# Side-chain changes in a minibinder designed against MraZ

The starting design is a 78-residue minibinder that rests its first and third helices against the transcriptional regulator MraZ from Actinomycetota.

Target sequence: MFLGTYTPKLDDKGRLTLPAKFRDALAGGLMVTKSQDHSLAVYPRDEFEKLARRASQASRSNPEARAFLRSLAAATDEQHPDAQGRITLSADHRRYANLSKDCVVIGSVDYLEIWDAQAWQEYQQAHEENFSAATDETLRDII

Starting binder sequence: DNEDELKDILKHMLSRLRRQIRRAEKRSKGNRPRFRAFRSMLRFIRRLVQNGNYFAAFREAFYLMELVDELEEEQRRQ

Structure prediction before any mutation:
């Protein structure tokens, strides 16, 4: 489970230190892919494998799911964090997300999001009213 | 080019899901909150595709497919 907000810095080699509390969940490998609103998503390799197994078990009638997973795996950047918990973001991914040295890493329960710090601030401001309008009652009902 | 392939597969899956949901709703005599939830999930998945988040789009689309398949199975037993 990934929770919280962190403000790491991107180094000169394009490396980003993952929050220490997430390193065990990602030690078995991770997948970096493009995400919504020009952010990046980091998934544990196990989550990709679980979905692939489910799709394979159901895919006796769903060959599109297998084709999608194969094509996605070929296009996704798979990594293992180094001894300091760092990952290297590709130039393509850094360009897609317009990353400066100041980044934000956000736990999104099953995965992490990586944002440029300024882009995240603007996103939060644009969506602040919608979160308030969703109310504590709505969130309580979901739980 | 690979991006176009992923997007095309997802668009195909979403088109099928939309048709399944419509079909299931026509057979139902209620359960409007469940169908409203399915349509909200479909809109969310479309936004994921538009934003290039293909893994999350596929994961959510596959999950939605399972929910709709399960509902259709329930309808067949009735």
């Amino acid at each position: 489970m990934f929770l919280g907000t962190y403000t790491p810095k991107l180094d000169d080699k394009g490396r980003l230190t993952l929050p220490a509390k997430f390193r065990d969940a990602l030690a078995g490998g991770l997948m970096v892919t493009k995400s919504q609103d020009h952010s990046l998503a980091v998934y544990p390799r196990d989550e990709f494998e679980k979905l692939a197994r489910r799709a394979s078990q159901a895919s006796r009638s769903n060959p599109e799911a297998r084709a999608f997973l194969r094509s996605l795996a070929a296009a996704t950047d798979e990594q293992h964090p180094d001894a300091q918990g760092r990952i290297t973001l590709s130039a393509d991914h850094r360009r897609y997300a317009n990353l400066s040295k100041d980044c934000v890493v956000i736990g999104s329960v099953d995965y992490l999001e990586i944002w440029d710090a300024q882009a995240w601030q603007e996103y939060q401001q644009a969506h602040e009213e919608n979160f308030s309008a969703a109310t504590d009652e709505t969130l309580r009902d979901i739980i | 080019d690979n991006e176009d392939e992923l997007k095309d597969i997802l668009k195909h899956m979403l088109s099928r899901l939309r048709r399944q949901i419509r079909r299931a709703e026509k057979r139902s005599k209620g359960n409007r909150p469940r169908f409203r939830a399915f349509r909200s999930m479909l809109r969310f998945i479309r936004r994921l595709v538009q934003n290039g988040n293909y893994f999350a789009a596929f994961r959510e689309a596959f999950y939605l497919m399972e929910l709709v398949d399960e509902l259709e199975e329930e309808q067949r037993r009735q």

Binder residues Leu6, Ile9, Leu10, Tyr54 and Phe58 gather around target Phe68, while Phe55 and Phe62 extend this hydrophobic contact over target Leu51. Binder Arg16, Arg59 and Glu66 form salt bridges with target Glu64, Asp110 and Arg54, respectively.

Every structure, and every gain, loss or lack of effect, is computed rather than measured. Each mutant changes only the binder and is built from and compared with the baseline, the best design so far.

## 1. Arginine in place of Met13

Predicted affinity is reduced with arginine in place of Met13. The methionine, in helix 1, only grazes target Glu64. Although arginine might seem a natural partner for that acid, the mutant cannot be placed reliably, so contacts offer no explanation.

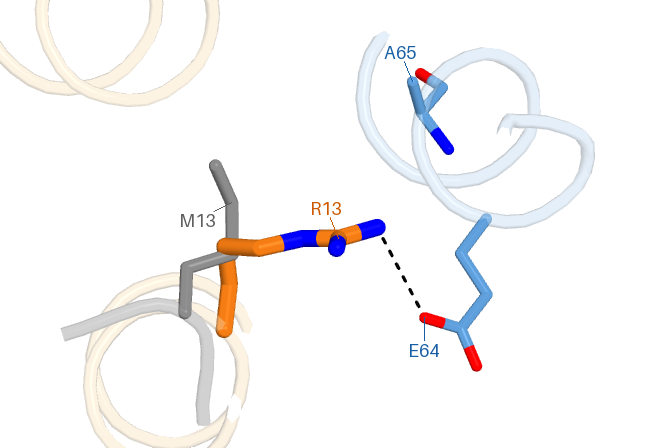
Arginine (orange) in place of Met13 (gray), with target Glu64 and Ala65 (blue). These views use one predicted model apiece and draw its polar contacts as dashes; the text goes by what most predictions agree on, which may be fewer bonds.

## 2. Tyrosine in place of Asn2, methionine in place of Leu48

With tyrosine at position 2 and methionine at 48, the modelled complex seems far more tightly bound. Asn2, in helix 1, touches target Ala75; the larger ring also reaches target Lys34, Ser71 and Tyr96. The binder shifts, its Glu3 gaining a hydrogen bond to the target's Asp37 backbone while its Leu6 and Leu10 lose some packing. Position 48, in helix 2, makes no lasting target contact either way, so tyrosine is the likelier cause, though it is not tested alone. Both changes enter the baseline.

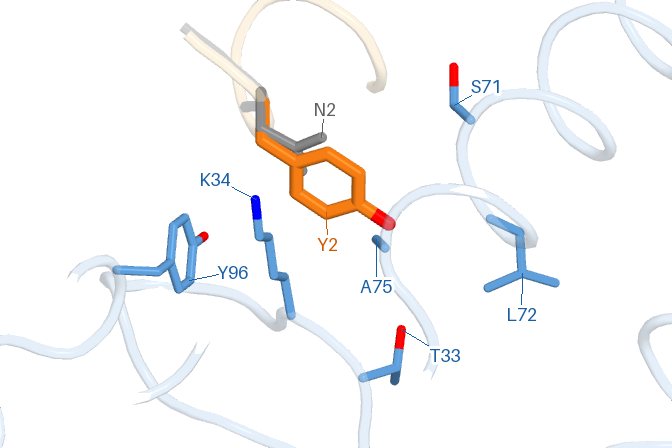
Tyrosine in place of Asn2 near target Lys34, Ser71, Ala75 and Tyr96, with the old binder laid onto the new pose.

## 3. Serine in place of Glu3, glutamine in place of Arg16

Predicted binding strength for this mutant is lower than for the baseline. Ser3 loses the hydrogen bond to the target's Asp37 backbone, and Gln16 trades a salt bridge with target Glu64 for a hydrogen bond to target Asn62. Either loss could be responsible.

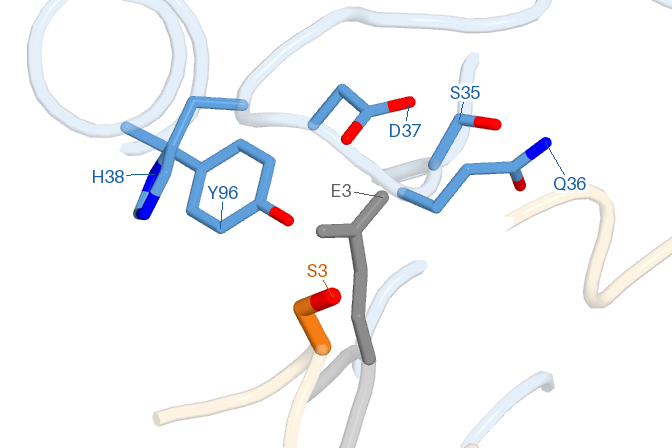
Serine in place of Glu3, with target Gln36, Asp37 and Tyr96.

## 4. Aspartate in place of Ile9, glutamine in place of Tyr63

The binder takes aspartate at position 9 and glutamine at 63, and its predicted grip loosens. Ile9 lies against target Glu64, Ala67 and Phe68, whereas aspartate keeps only Glu64, a probably unfavorable meeting of acids. The binder also shifts, costing its Tyr2 several contacts. Position 63 just brushes target Arg54 either way.

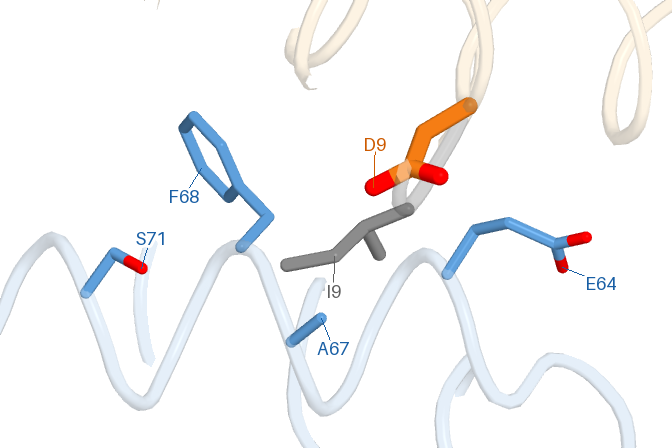
Aspartate in place of Ile9, with target Glu64, Ala67 and Phe68.

## 5. Leucine in place of Glu3, tryptophan in place of Phe58

Owing to these two changes, the complex is predicted to weaken greatly. Leu3 exchanges target Gln36 and Asp37 for His38. In helix 3, Trp58 spreads beyond target Phe68 to Glu64 and Ala65, while binder Phe55 and Phe62 lose some packing. The bulkier ring may disturb its neighbors, although its effect is not isolated.

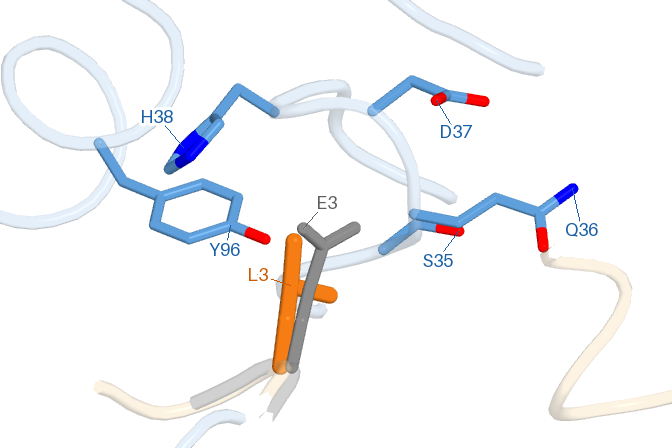
Leucine in place of Glu3, with target Gln36, Asp37 and His38.

## 6. Tyrosine in place of Asp1, leucine in place of Ile9

This mutant's computed affinity sinks far below the baseline, and no dependable bound arrangement emerges. Asp1 hardly reaches target His38, whereas Ile9 sits against target Ala67 and Phe68. Isoleucine's branching may therefore matter, but the terminal tyrosine could also contribute.

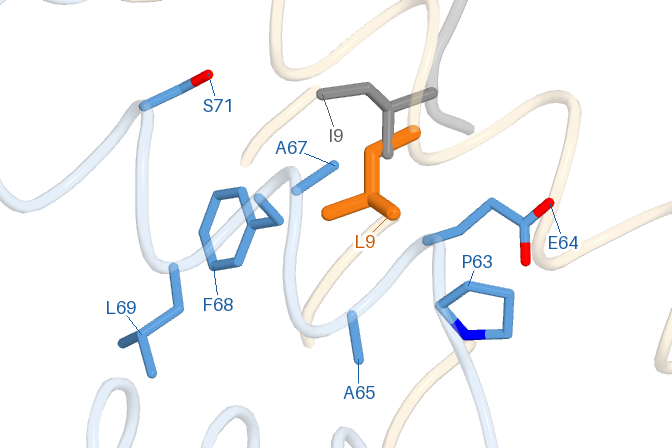
Leucine in place of Ile9, laid onto the earlier design's pose, with target Glu64, Ala67 and Phe68.

## 7. Serine in place of Arg16, asparagine in place of Gln20

After these helix 1 changes, expected affinity is reduced. Short, neutral serine gives up arginine's packing against target Pro63 and its salt bridge with target Glu64. Position 20 has no persistent target contact in either form, which points to the arginine as the more important loss.

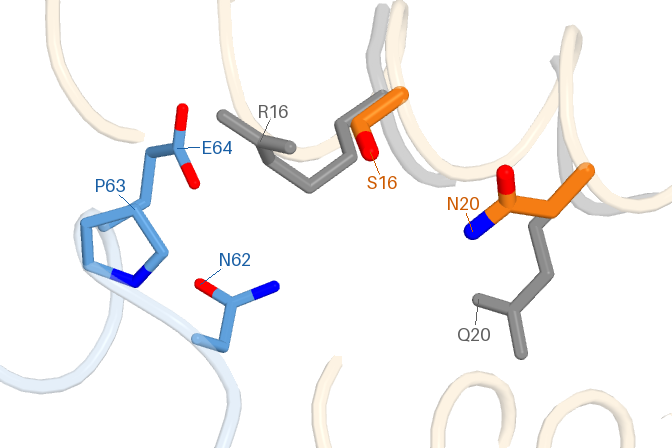
Serine in place of Arg16 and asparagine in place of Gln20, with target Asn62, Pro63 and Glu64.

## 8. Serine in place of Arg47

With serine at position 47, the modelled complex seems about as tightly bound as before. A salt bridge from helix 2 to target Asp141 disappears, while binder Phe55 gains contact with target Leu51. The bridge appears dispensable, but the change is not carried forward.

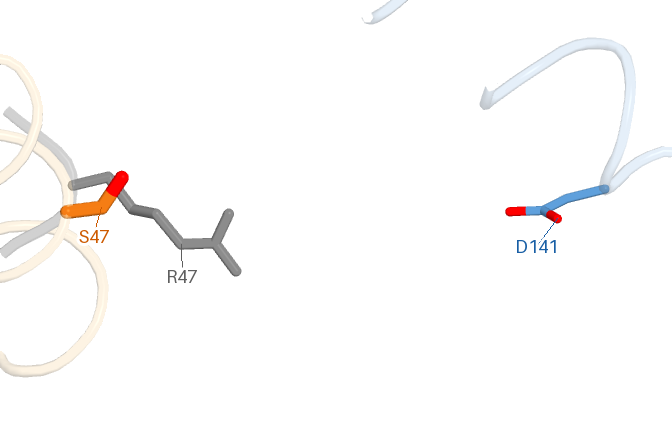
Serine in place of Arg47, with target Asp141.

## 9. Leucine in place of Glu3, valine in place of Arg59

Computed binding strength for this pair is lower than for the baseline. Leu3 rests on target Gln36 and Tyr96 but loses the hydrogen bond to target Asp37. Val59 settles against target Leu51, which arginine only skims. Losses elsewhere, including binder Phe55's contact with target Thr33, may outweigh the added hydrophobic packing.

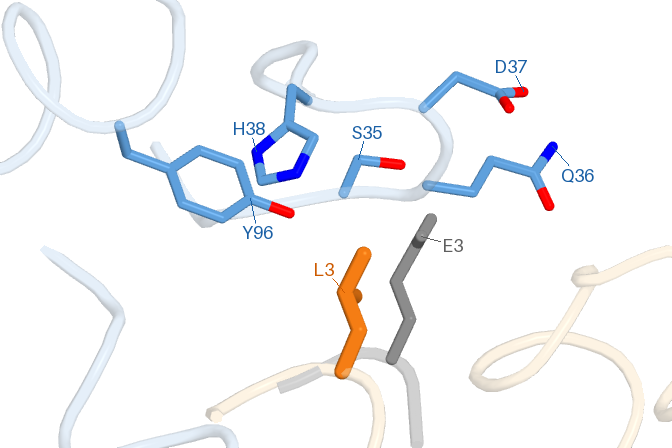
Leucine in place of Glu3, with target Gln36, Asp37 and Tyr96.

## 10. Serine in place of Glu5, threonine in place of Asp69

The binder exchanges two acids for small alcohols, and its predicted grip stays much as it was. Position 5 loses a hydrogen bond to target Ser71, and position 69 a faint contact with target Ser61. Neither seems essential, and the baseline stands.

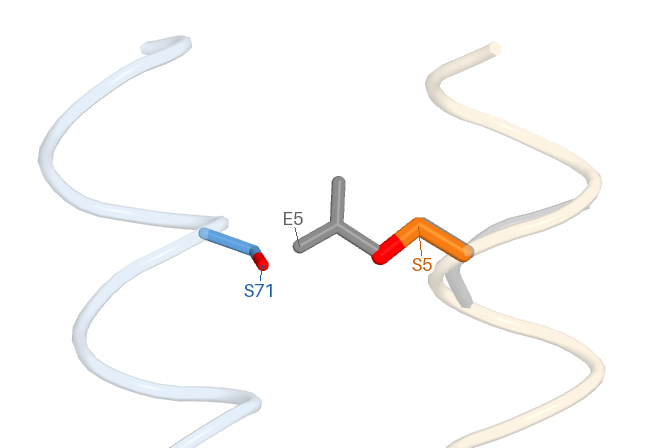
Serine in place of Glu5, with target Ser71.

## 11. Asparagine in place of Arg47, lysine in place of Phe62

Owing to these changes, the modelled complex weakens sharply and has no reliable arrangement. Phe62 covers a largely nonpolar target patch including Leu51, Ala55, Ala58 and Phe68, where burying a charge would be costly. Since mutant 8 tolerates losing the bridge from binder Arg47 to target Asp141, lysine is the likelier cause.

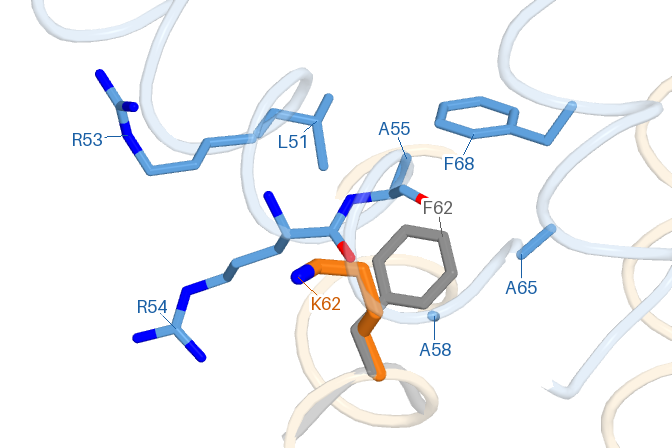
Lysine in place of Phe62, laid onto the earlier design's pose, with target Leu51, Arg54, Ala55 and Phe68.

## 12. Methionine in place of Phe55, isoleucine in place of Arg59

This helix 3 mutant's affinity is expected to fall far below the baseline. Phe55 lies against target Thr33, Tyr43, Phe68 and Leu72, while Arg59 scarcely meets target Leu51. Flexible methionine may fill the ring's space poorly, but the mutant's placement is too uncertain to tell.

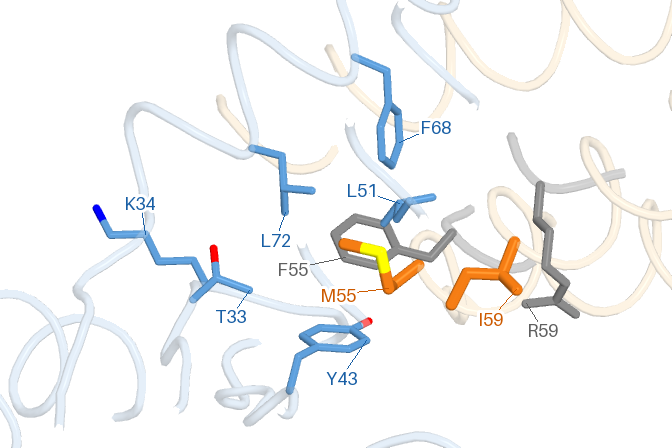
Methionine in place of Phe55 and isoleucine in place of Arg59, with target Thr33, Tyr43, Leu51, Phe68 and Leu72.

## 13. Methionine in place of Ile9, aspartate in place of Glu66

Predicted affinity after these changes is greatly reduced. Met9 keeps target Ala67 and Phe68 but loses Glu64, and the shorter Asp66 gives up light contact with target Arg54 and Gln57. Binder Gly52 also loses its backbone hydrogen bond to target Gln36. These modest differences do not readily explain so large a drop.

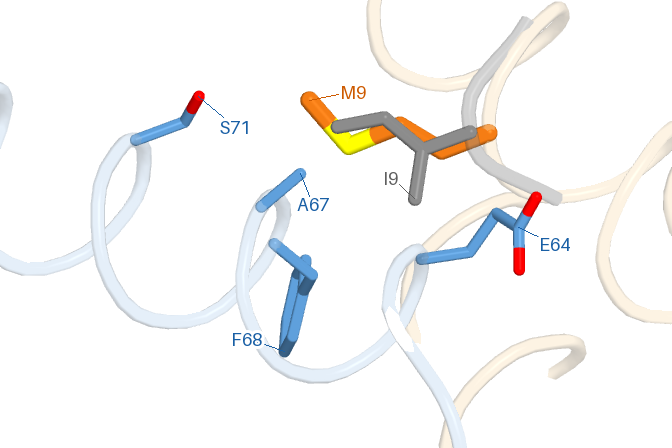
Methionine in place of Ile9, with target Glu64, Ala67 and Phe68.

## 14. Histidine in place of Ile9, asparagine in place of Gly52

With histidine at position 9 and asparagine at 52, the modelled complex seems more loosely bound. His9 hydrogen-bonds to target Glu64 but leaves target Phe68, and loop position 52 loses its backbone bond to target Gln36. New hydrogen bonds from binder Glu3 and Tyr54 apparently do not compensate.

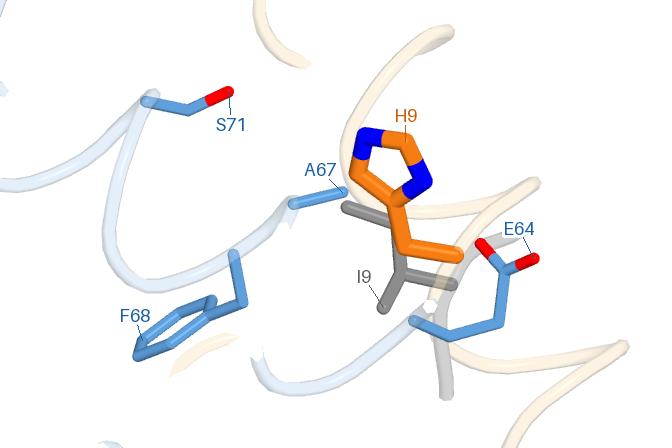
Histidine in place of Ile9, with target Glu64, Ala67 and Phe68.

## 15. Glutamine in place of His12, serine in place of Arg16

Binding for this mutant is predicted to be weaker than for the baseline. Gln12 preserves histidine's packing against target Glu64. Ser16 hydrogen-bonds to that acid, probably a poor substitute for arginine's salt bridge and its reach to target Pro63.

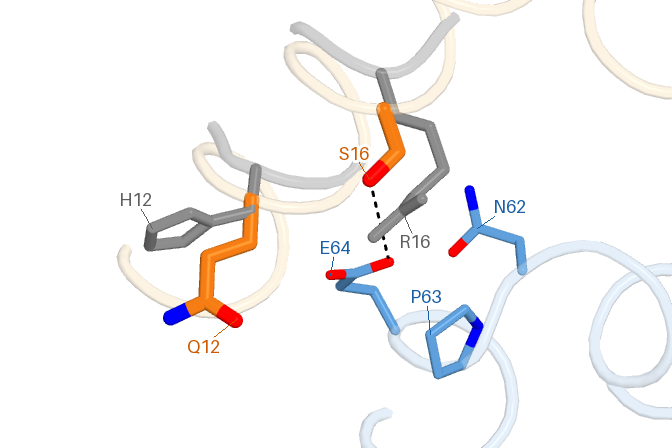
Serine in place of Arg16 and glutamine in place of His12, with target Asn62, Pro63 and Glu64.

## 16. Aspartate in place of Tyr63

The binder takes aspartate at position 63 in helix 3, and its predicted grip tightens. Where tyrosine merely grazes target Arg54, aspartate forms a salt bridge, and binder Phe55 gains contact with target Leu51. Charge pairing plausibly explains the benefit of this single change, which joins the baseline.

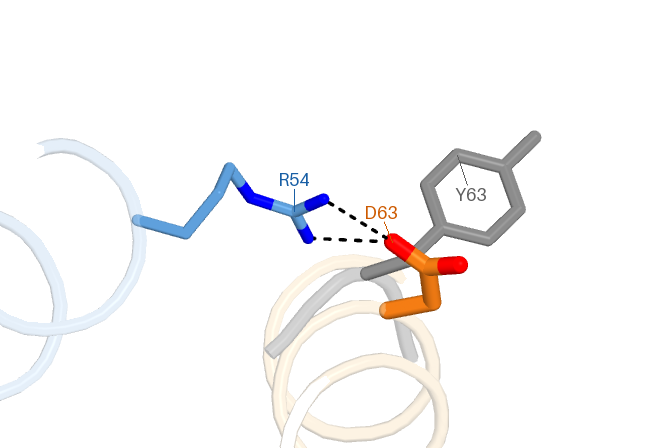
Aspartate in place of Tyr63, with target Arg54.

## 17. Leucine in place of both Glu3 and Phe62

Owing to the two leucines, the complex is predicted to strengthen. Leu3 meets target His38, giving up a hydrogen bond but removing a negative charge beside target Asp37. Leu62 retains only target Arg54 from phenylalanine's broad patch, while binder Leu10 regains target Phe68 and binder Met13 and Arg16 engage target Asn62. Relieved repulsion and repacking may both help, but Leu3 also occurs in mutants 5 and 9, and neither change earns the credit alone. Both enter the baseline.

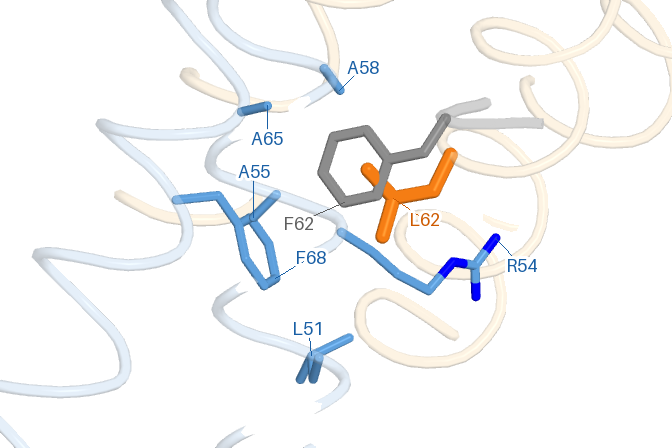
Leucine in place of Phe62, with target Leu51, Arg54, Ala55 and Phe68.

## 18. Threonine in place of Leu3, tyrosine in place of Glu66

This mutant's expected affinity sinks below the baseline. Thr3 loses leucine's packing against target His38 and only skims nearby residues, while Tyr66 forfeits a salt bridge with target Arg54. Either loss may outweigh binder Leu62's new contact with target Ala55.

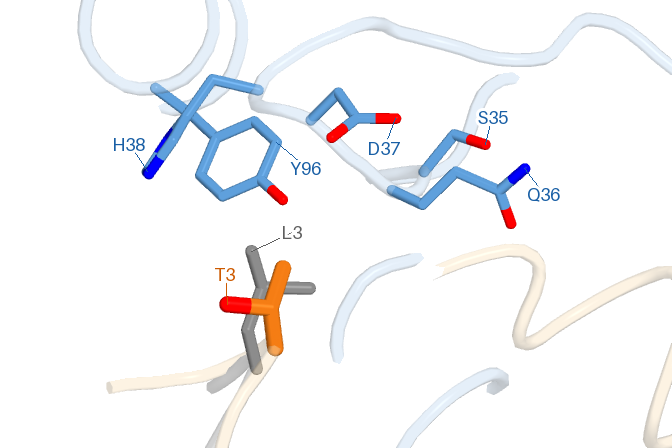
Threonine in place of Leu3, with target Gln36, Asp37, His38 and Tyr96.

## What MraZ wants from a binder

The best design is mutant 17, predicted to bind far better than the start. It carries Tyr2, Leu3, Met48, Leu62 and Asp63.

Final binder sequence: DYLDELKDILKHMLSRLRRQIRRAEKRSKGNRPRFRAFRSMLRFIRRMVQNGNYFAAFREALDLMELVDELEEEQRRQ

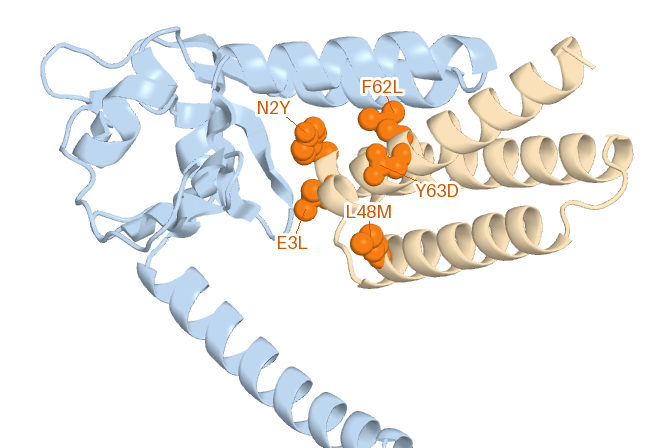
The final complex, with the target pale blue, the binder pale orange and side chains that differ from the start as orange spheres.

The predictions favor a hydrophobic center, with binder Leu6, Ile9, Leu10 and Phe58 around target Phe68, and binder Phe55 against target Leu72. Shape seems to matter as well as hydrophobicity: every mutant replacing Ile9, Phe55 or Phe58 fares worse, even with nonpolar substitutes, although each carries a second change. Tyrosine is favored at binder position 2, against target Lys34, Ala75 and Tyr96. Position 62 accepts phenylalanine or leucine, while the value of leucine at position 3 remains tied to its accompanying change.

Around this center, the predictions favor complementary charges: binder Arg16 facing target Glu64, and binder Asp63 and Glu66 facing target Arg54. The polar contacts of binder Glu5 and Arg47 appear less important. The computed outcomes argue against arginine at position 13 and, less directly, against lysine at 62, polar residues at 9 and shorter, neutral side chains at 16.